Biochemist: The target is a DUF6916 domain-containing protein from Rhodobacterales.

Target sequence: MPDPTNLTAEDFGPLEGDTVTVEADGIEIEATLLEIKTGGSALREGGGFALLFQGPAEPGLAQATYQVSHAAIGTQHLFLVPVAKTEEGYQYEAIFT

Starting minibinder sequence: SRREFLKEYFTEEFFREVFEYAERKMGGKYSEEIEEQKREYRRIRESGEVDYEELLELVRRILRRYGN

Folding the sequences together gives this model.
């Protein structure tokens, strides 16, 4: 029986190109899962991976743990780090061990 | 550009919060690996020309160890 805190990159495959809800402290945004980064064989060797999310231009989110929700994964508590801002908005990474 | 974003957002305070997150994952216990990562942070920050892409890779390494 898999532990929900041990999500794999495969669990996020169905969400690629789809939106998730990101929420904390009364602030809620929708973000699109743009990319699942497995980093070639070395990055995936221990099961590690990263998700790249495209958020809106406003508001920008600071690094923190957020509730990230989608029907395929339920509600997960993920630490997101802002890593870029484009004309479409802020981009965030969630990195899994 | 991403470099300009990282220069603005990857501040001393940002890294303090990332390290605090990692320390909370350790339950506040001492970790030699976290201390080594803090030394690497200092090395990058104190170089003559700060490489913000190197700082981004450091954040990724920290979170590969202590992240989600």

Structural biologist: Every structure and binding effect here is predicted by computer rather than measured.

Biochemist: What does R65P, in the binder's fourth helix, do in the first round?

Structural biologist: Computed binding goes down sharply. The arginine only grazes the target's T97, yet with proline the binder cannot be placed reliably on the target. Proline lacks the backbone NH that a helix uses for hydrogen bonding, so it probably distorts the end of this helix and displaces the tail beyond it.

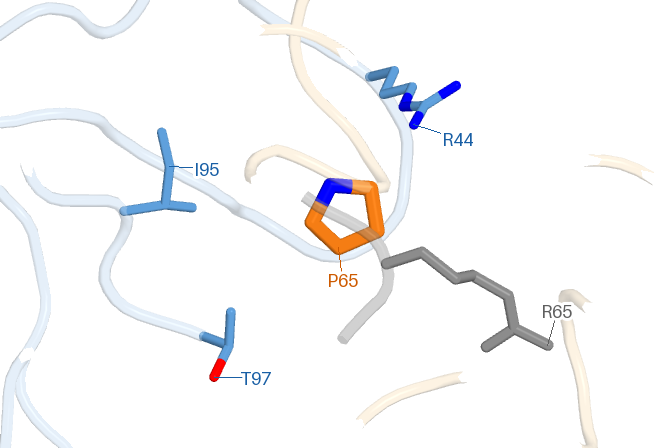
R65P is shown near target residues R44, I95 and T97, with the old side chain in gray, the new one in orange and the target's residues in blue. Throughout, dashed lines are the polar contacts of just the one model drawn; the text follows the consensus of the predictions, so the two can differ.

Biochemist: How does Y21W fare in the second helix?

Structural biologist: It comes out behind the starting design in the prediction. Both rings rest against the target's F79. Elsewhere, the binder's L63 gains contact with target V81, while its N68 loses a backbone-to-backbone hydrogen bond with target T97. The larger ring may shift the binder enough to loosen its tail.

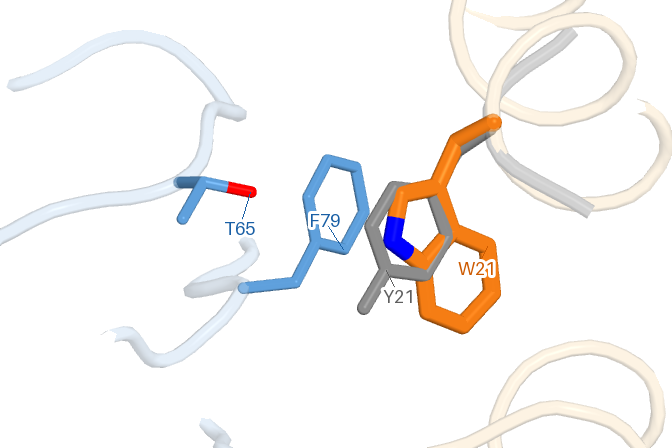
Y21W is shown with target residues T65 and F79.

Biochemist: What about R60M, in the fourth helix?

Structural biologist: That substitution is predicted to diminish binding. The arginine forms a salt bridge with the target's E93 and lies against its I95, although the positive charge of target K37 is close by. Methionine only brushes target V83, E93 and I95. New contacts appear elsewhere, including binder Y9 with target Y90, but they apparently cannot make up for the lost charge pairing and packing.

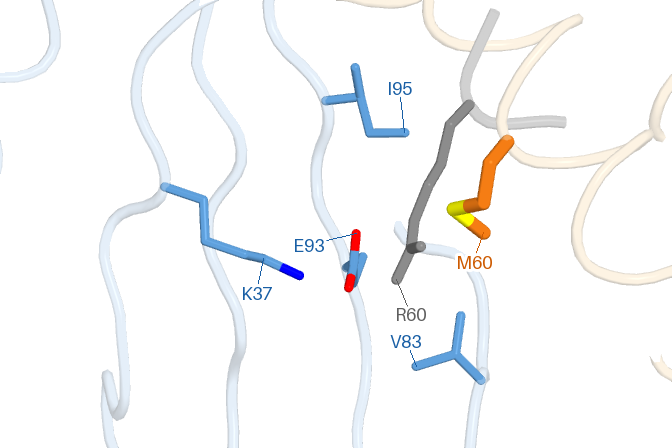
R60M appears beside target residues K37, V83, E93 and I95.

Biochemist: And R60N at the same position?

Structural biologist: It falls far behind the starting design in the prediction, with no dependable bound arrangement. Asparagine is neutral and short, so it cannot form the salt bridge to target E93 and probably struggles to reach I95. Taken with methionine, this suggests that both charge and length matter here.

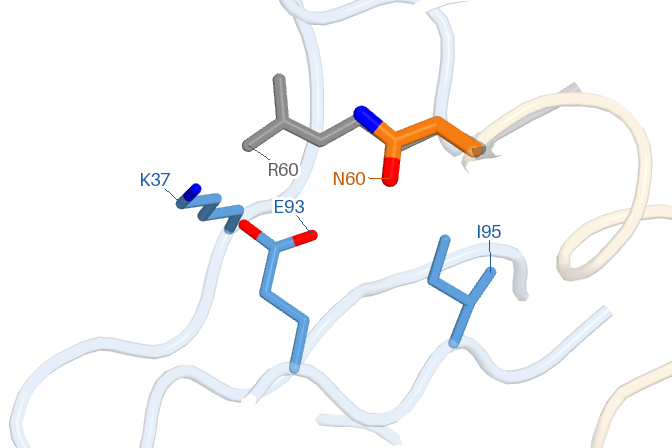
R60N is drawn with target residues K37, E93 and I95.

Biochemist: What happens with L6E in the first helix?

Structural biologist: Computed binding stays about level, so the starting design is retained. Leucine has only a glancing contact with target V83, and glutamate finds no lasting partner. The binder's Y9 gains contacts with target P82 and Y90, and its F14 with P82, without a net benefit. Binder position 6 seems peripheral.

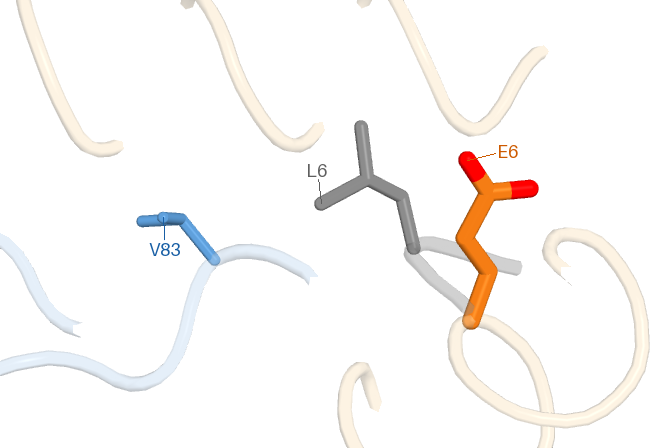
L6E is shown alongside target residue V83.

Biochemist: How about G67Q, in the loop after the fourth helix?

Structural biologist: Computed binding drops steeply. Glycine makes only faint contact with target I95 and T97, and the glutamine variant has no trustworthy placement. Glycine fits tight spaces and adopts backbone angles that other residues find costly, and either property could help the tail lie against the target.

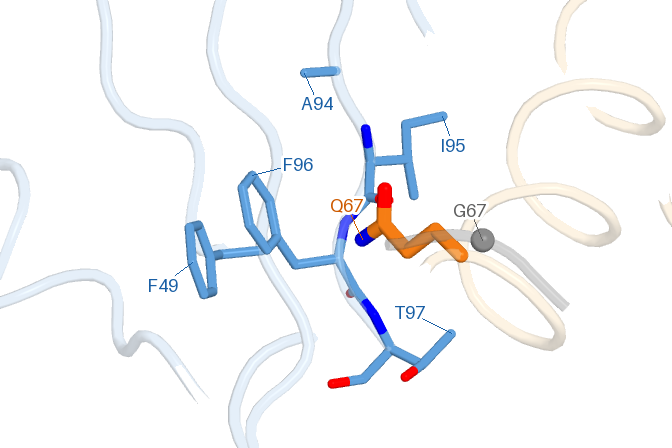
G67Q is overlaid on the earlier design's pose, with target residues F49, A94, I95, F96 and T97.

Biochemist: What does N68I do at the binder's C terminus?

Structural biologist: It is predicted to diminish binding greatly. Asparagine nestles against the target's L78 and F96 and hydrogen-bonds to the backbone of its F79 and I95, while its own backbone bonds to target I95 and T97. With isoleucine, no convincing complex emerges. A hydrocarbon side chain cannot replace the amide's hydrogen bonds, so the substitution likely removes an anchor on the target's strands.

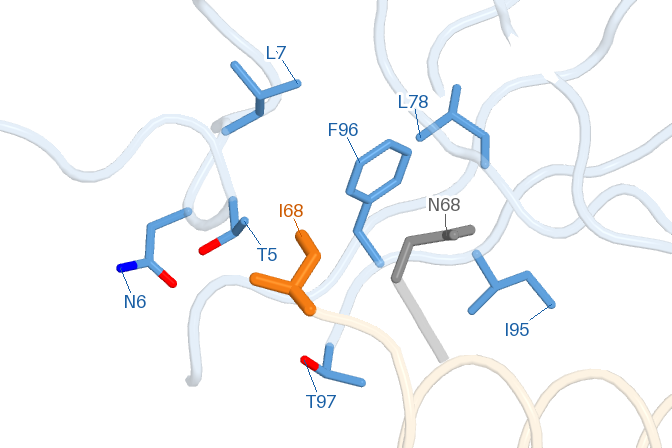
N68I is superimposed on the earlier design's pose, with target residues including L78, I95, F96 and T97.

Biochemist: Back in the fourth helix, what comes of R64L?

Structural biologist: Computed binding goes down. Arginine leans on target I95, and leucine keeps that contact while adding target A42, L43 and G48. The contacts don't explain the loss, and touching more of the target evidently need not improve a design.

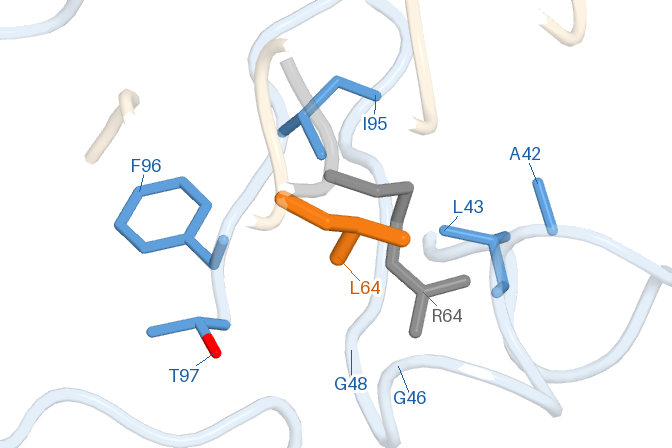
R64L is shown among target residues including A42, L43, G48 and I95.

Biochemist: And L63V, just before it?

Structural biologist: This one comes out far behind in the prediction. Leucine sits against the target's F79 and I95, a hydrophobic patch spanning neighbouring strands, whereas valine leaves the binder's placement uncertain. Valine is shorter and less comfortable in a helix, so it may both underfill the patch and unsettle the backbone.

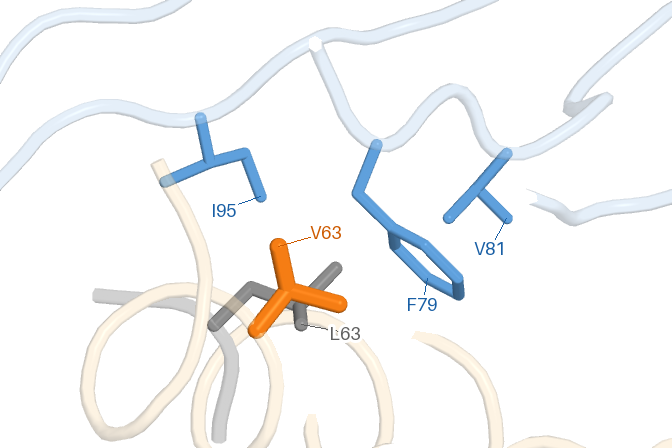
L63V appears with target residues F79, V81 and I95.

Biochemist: What is the effect of F10L, in the loop after the first helix?

Structural biologist: Predicted binding is essentially unchanged, and the substitution is not kept. Phenylalanine just skims target P82, and leucine has no persistent contact. Binder R2 gains a hydrogen bond to the backbone of target V83, and binder Y9 meets P82. The phenyl ring itself seems to contribute little.

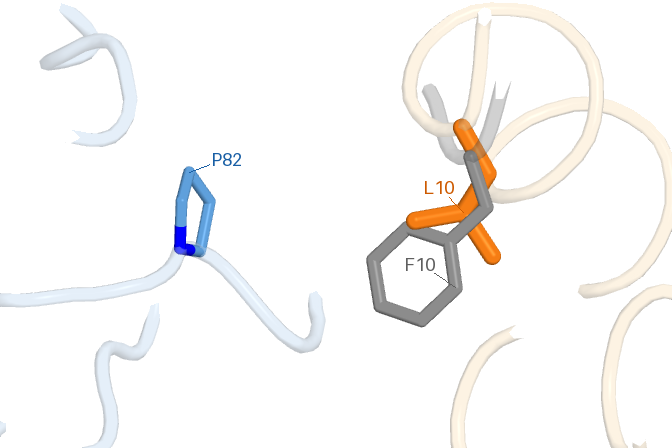
F10L is drawn beside target residue P82.

Biochemist: How does the round with L56R, in the fourth helix, turn out?

Structural biologist: Computed binding falls a long way, leaving the starting sequence as the best design so far. Leucine makes a hydrophobic contact with target V83, and the arginine variant has no reliable bound position. Although the target's acidic E93 is nearby, a long, charged side chain probably fits poorly against that valine.

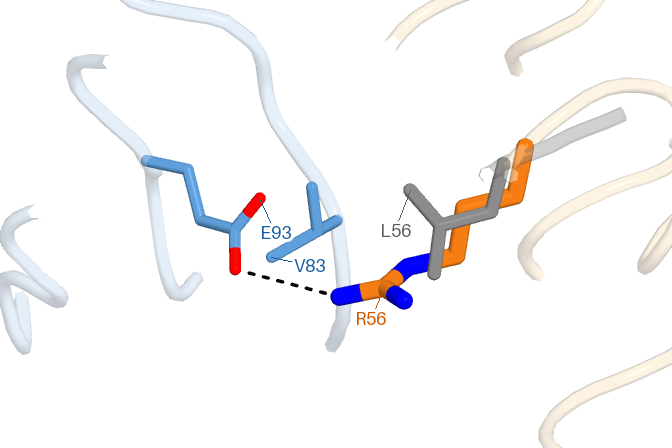
L56R is shown with target residues V83 and E93.

Biochemist: What about E17T in the second helix?

Structural biologist: It is predicted to boost binding and gives a new best design so far. Glutamate hydrogen-bonds to target Q63, and threonine keeps a hydrogen bond while also fitting against that residue. Its hydroxyl and methyl groups offer polar and nonpolar contact from a less flexible side chain, which may explain the gain.

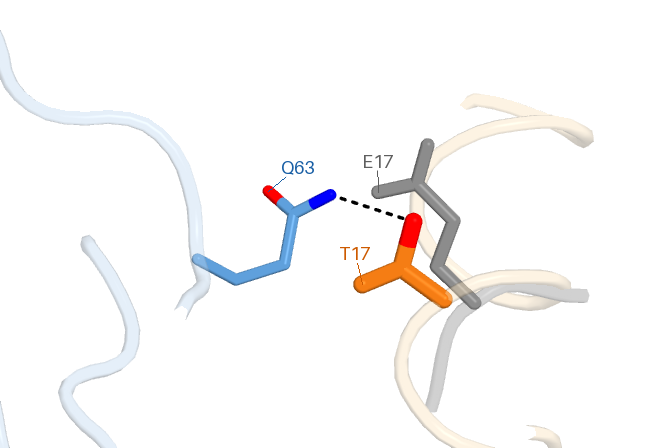
E17T appears next to target residue Q63.

Biochemist: With E17T carried forward, what does R64Y do in the fourth helix?

Structural biologist: It comes out behind in the prediction and is dropped. In this background, arginine hydrogen-bonds to the backbone of target A42. Tyrosine instead lies against target I95, and its backbone bonds to target T97. Meanwhile, binder N68 loses a backbone hydrogen bond to T97, and binder V59 loses contact with target V81. As with leucine, a more hydrophobic residue does not help here, perhaps because it alters how the helix sits.

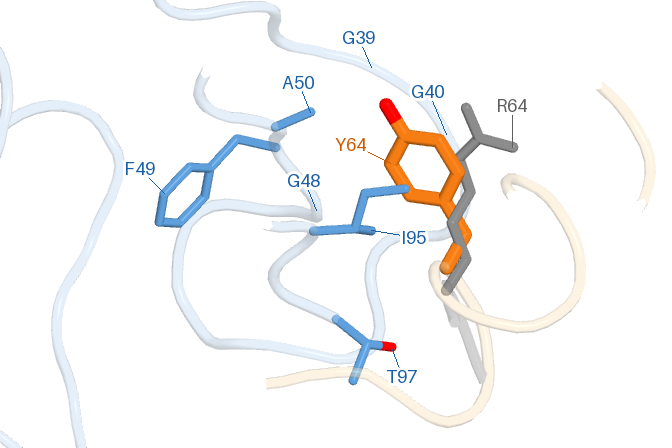
R64Y is drawn among target residues including G48, F49, I95 and T97.

Biochemist: And F10Y, in the loop after the first helix?

Structural biologist: Computed binding goes up, so F10Y joins E17T in the best design so far. Where phenylalanine merely grazes target P82, tyrosine hydrogen-bonds to its backbone. Since leucine makes little difference at this position, the added hydroxyl is the likely cause, with the ring holding it within reach of the carbonyl.

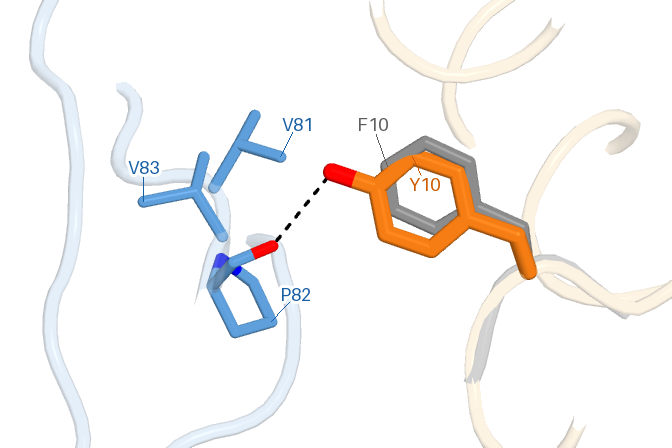
F10Y is shown with target residues V81, P82 and V83.

Biochemist: On that design, how does F14M in the second helix fare?

Structural biologist: It comes out ahead in the prediction and is carried forward too. Phenylalanine contacts target Q63 and V81, while methionine contacts Q63 and P82. Around it, binder R2 gains a hydrogen bond to the backbone of target V83, binder Y9 meets P82, and binder T17 reaches target F79. A flexible side chain may let the first two helices settle more closely than a rigid ring allows.

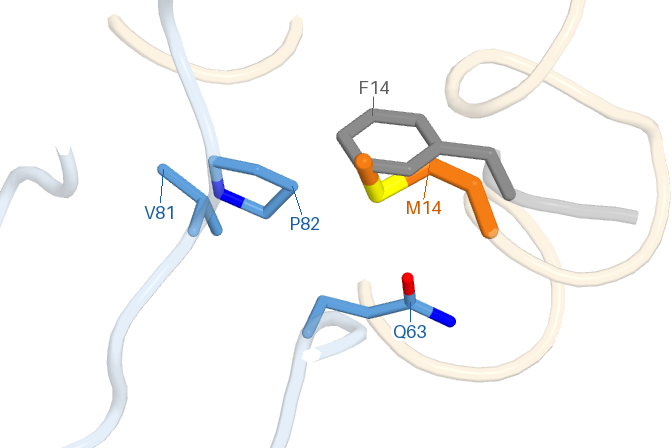
F14M appears alongside target residues Q63, V81 and P82.

Biochemist: What happens with Y66V, at the end of the fourth helix?

Structural biologist: The prediction puts it about level with the best design so far, so tyrosine stays. Either residue only brushes target T97, which suggests that the interface makes little use of this side chain.

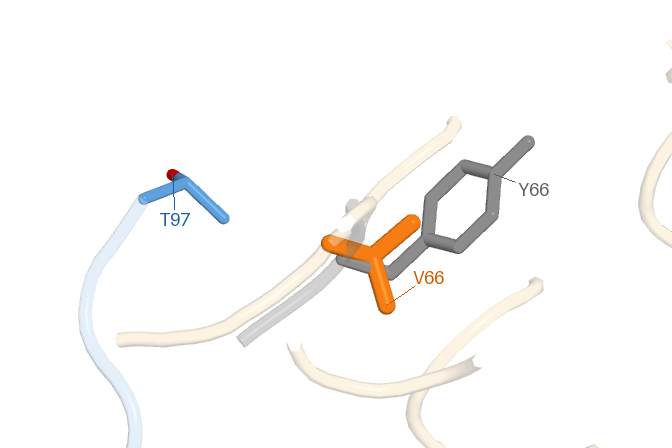
Y66V is drawn with target residue T97.

Biochemist: What does R65K do in the same helix?

Structural biologist: Computed binding hardly moves, and arginine is retained. Arginine lightly touches target L43 and T97, while lysine keeps the positive charge and just the faint contact with T97. There seems to be little here to lose.

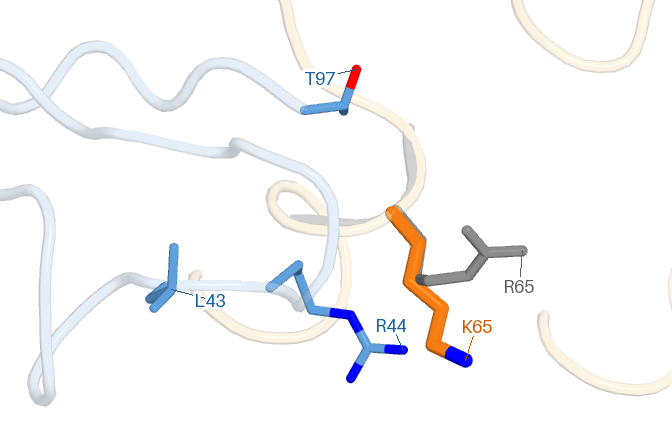
R65K is shown near target residues L43, R44 and T97.

Biochemist: And reversing that charge with R65E?

Structural biologist: Predicted binding is again about the same, so the substitution is not adopted. Glutamate skims target T97 and gives up arginine's slight contact with L43. Since either charge is tolerated, the large loss with proline most likely reflects its effect on the backbone.

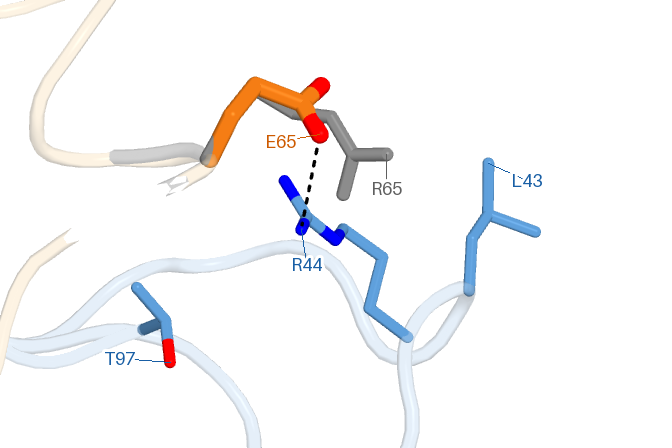
R65E appears with target residues L43, R44 and T97.

Biochemist: Which design is best overall?

Structural biologist: The one carrying F10Y, F14M and E17T. It comes out far ahead of the starting design in the prediction, and its interface is modelled with confidence.

Final sequence: SRREFLKEYYTEEMFRTVFEYAERKMGGKYSEEIEEQKREYRRIRESGEVDYEELLELVRRILRRYGN

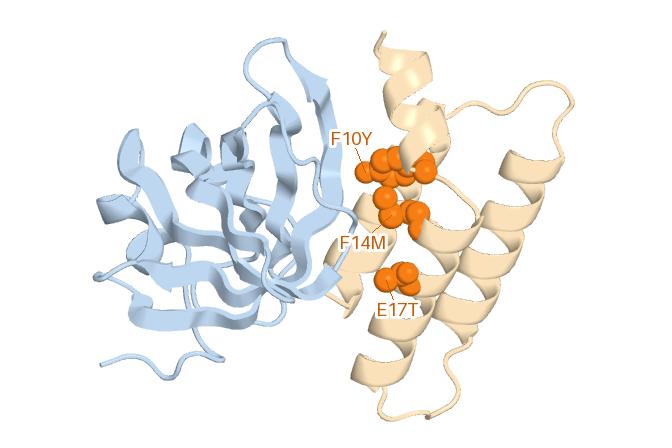
The whole final complex is shown with the target in pale blue, the binder in pale orange and the side chains changed by F10Y, F14M and E17T as orange spheres.

Biochemist: So what does this target want from a binder?

Structural biologist: The predictions favor hydrophobic cover for the target's strands around F79, V81, P82, V83 and I95, secured by well-placed polar contacts. On the binder's fourth helix, that means leucines at 56 and 63, and arginine at 60 to pair with target E93. In the tail, they favor glycine at 67 and asparagine at 68, whose amide bonds to the target's backbone.

The gains come from the binder's second helix and the loop before it: tyrosine at 10 to reach the backbone of target P82, flexible methionine at 14, and compact, polar threonine at 17 against target Q63. Binder F5 and Y9 add aromatic contacts around target P82 and Y90, though no substitution tests them.

The predictions argue against proline at binder position 65, arginine at 56, valine at 63, a neutral residue at 60, tryptophan for the tyrosine at 21, and hydrophobic replacements at 64 or 68. Binder positions 6, 65 and 66 hardly engage the target and look more forgiving, provided the helices stay intact.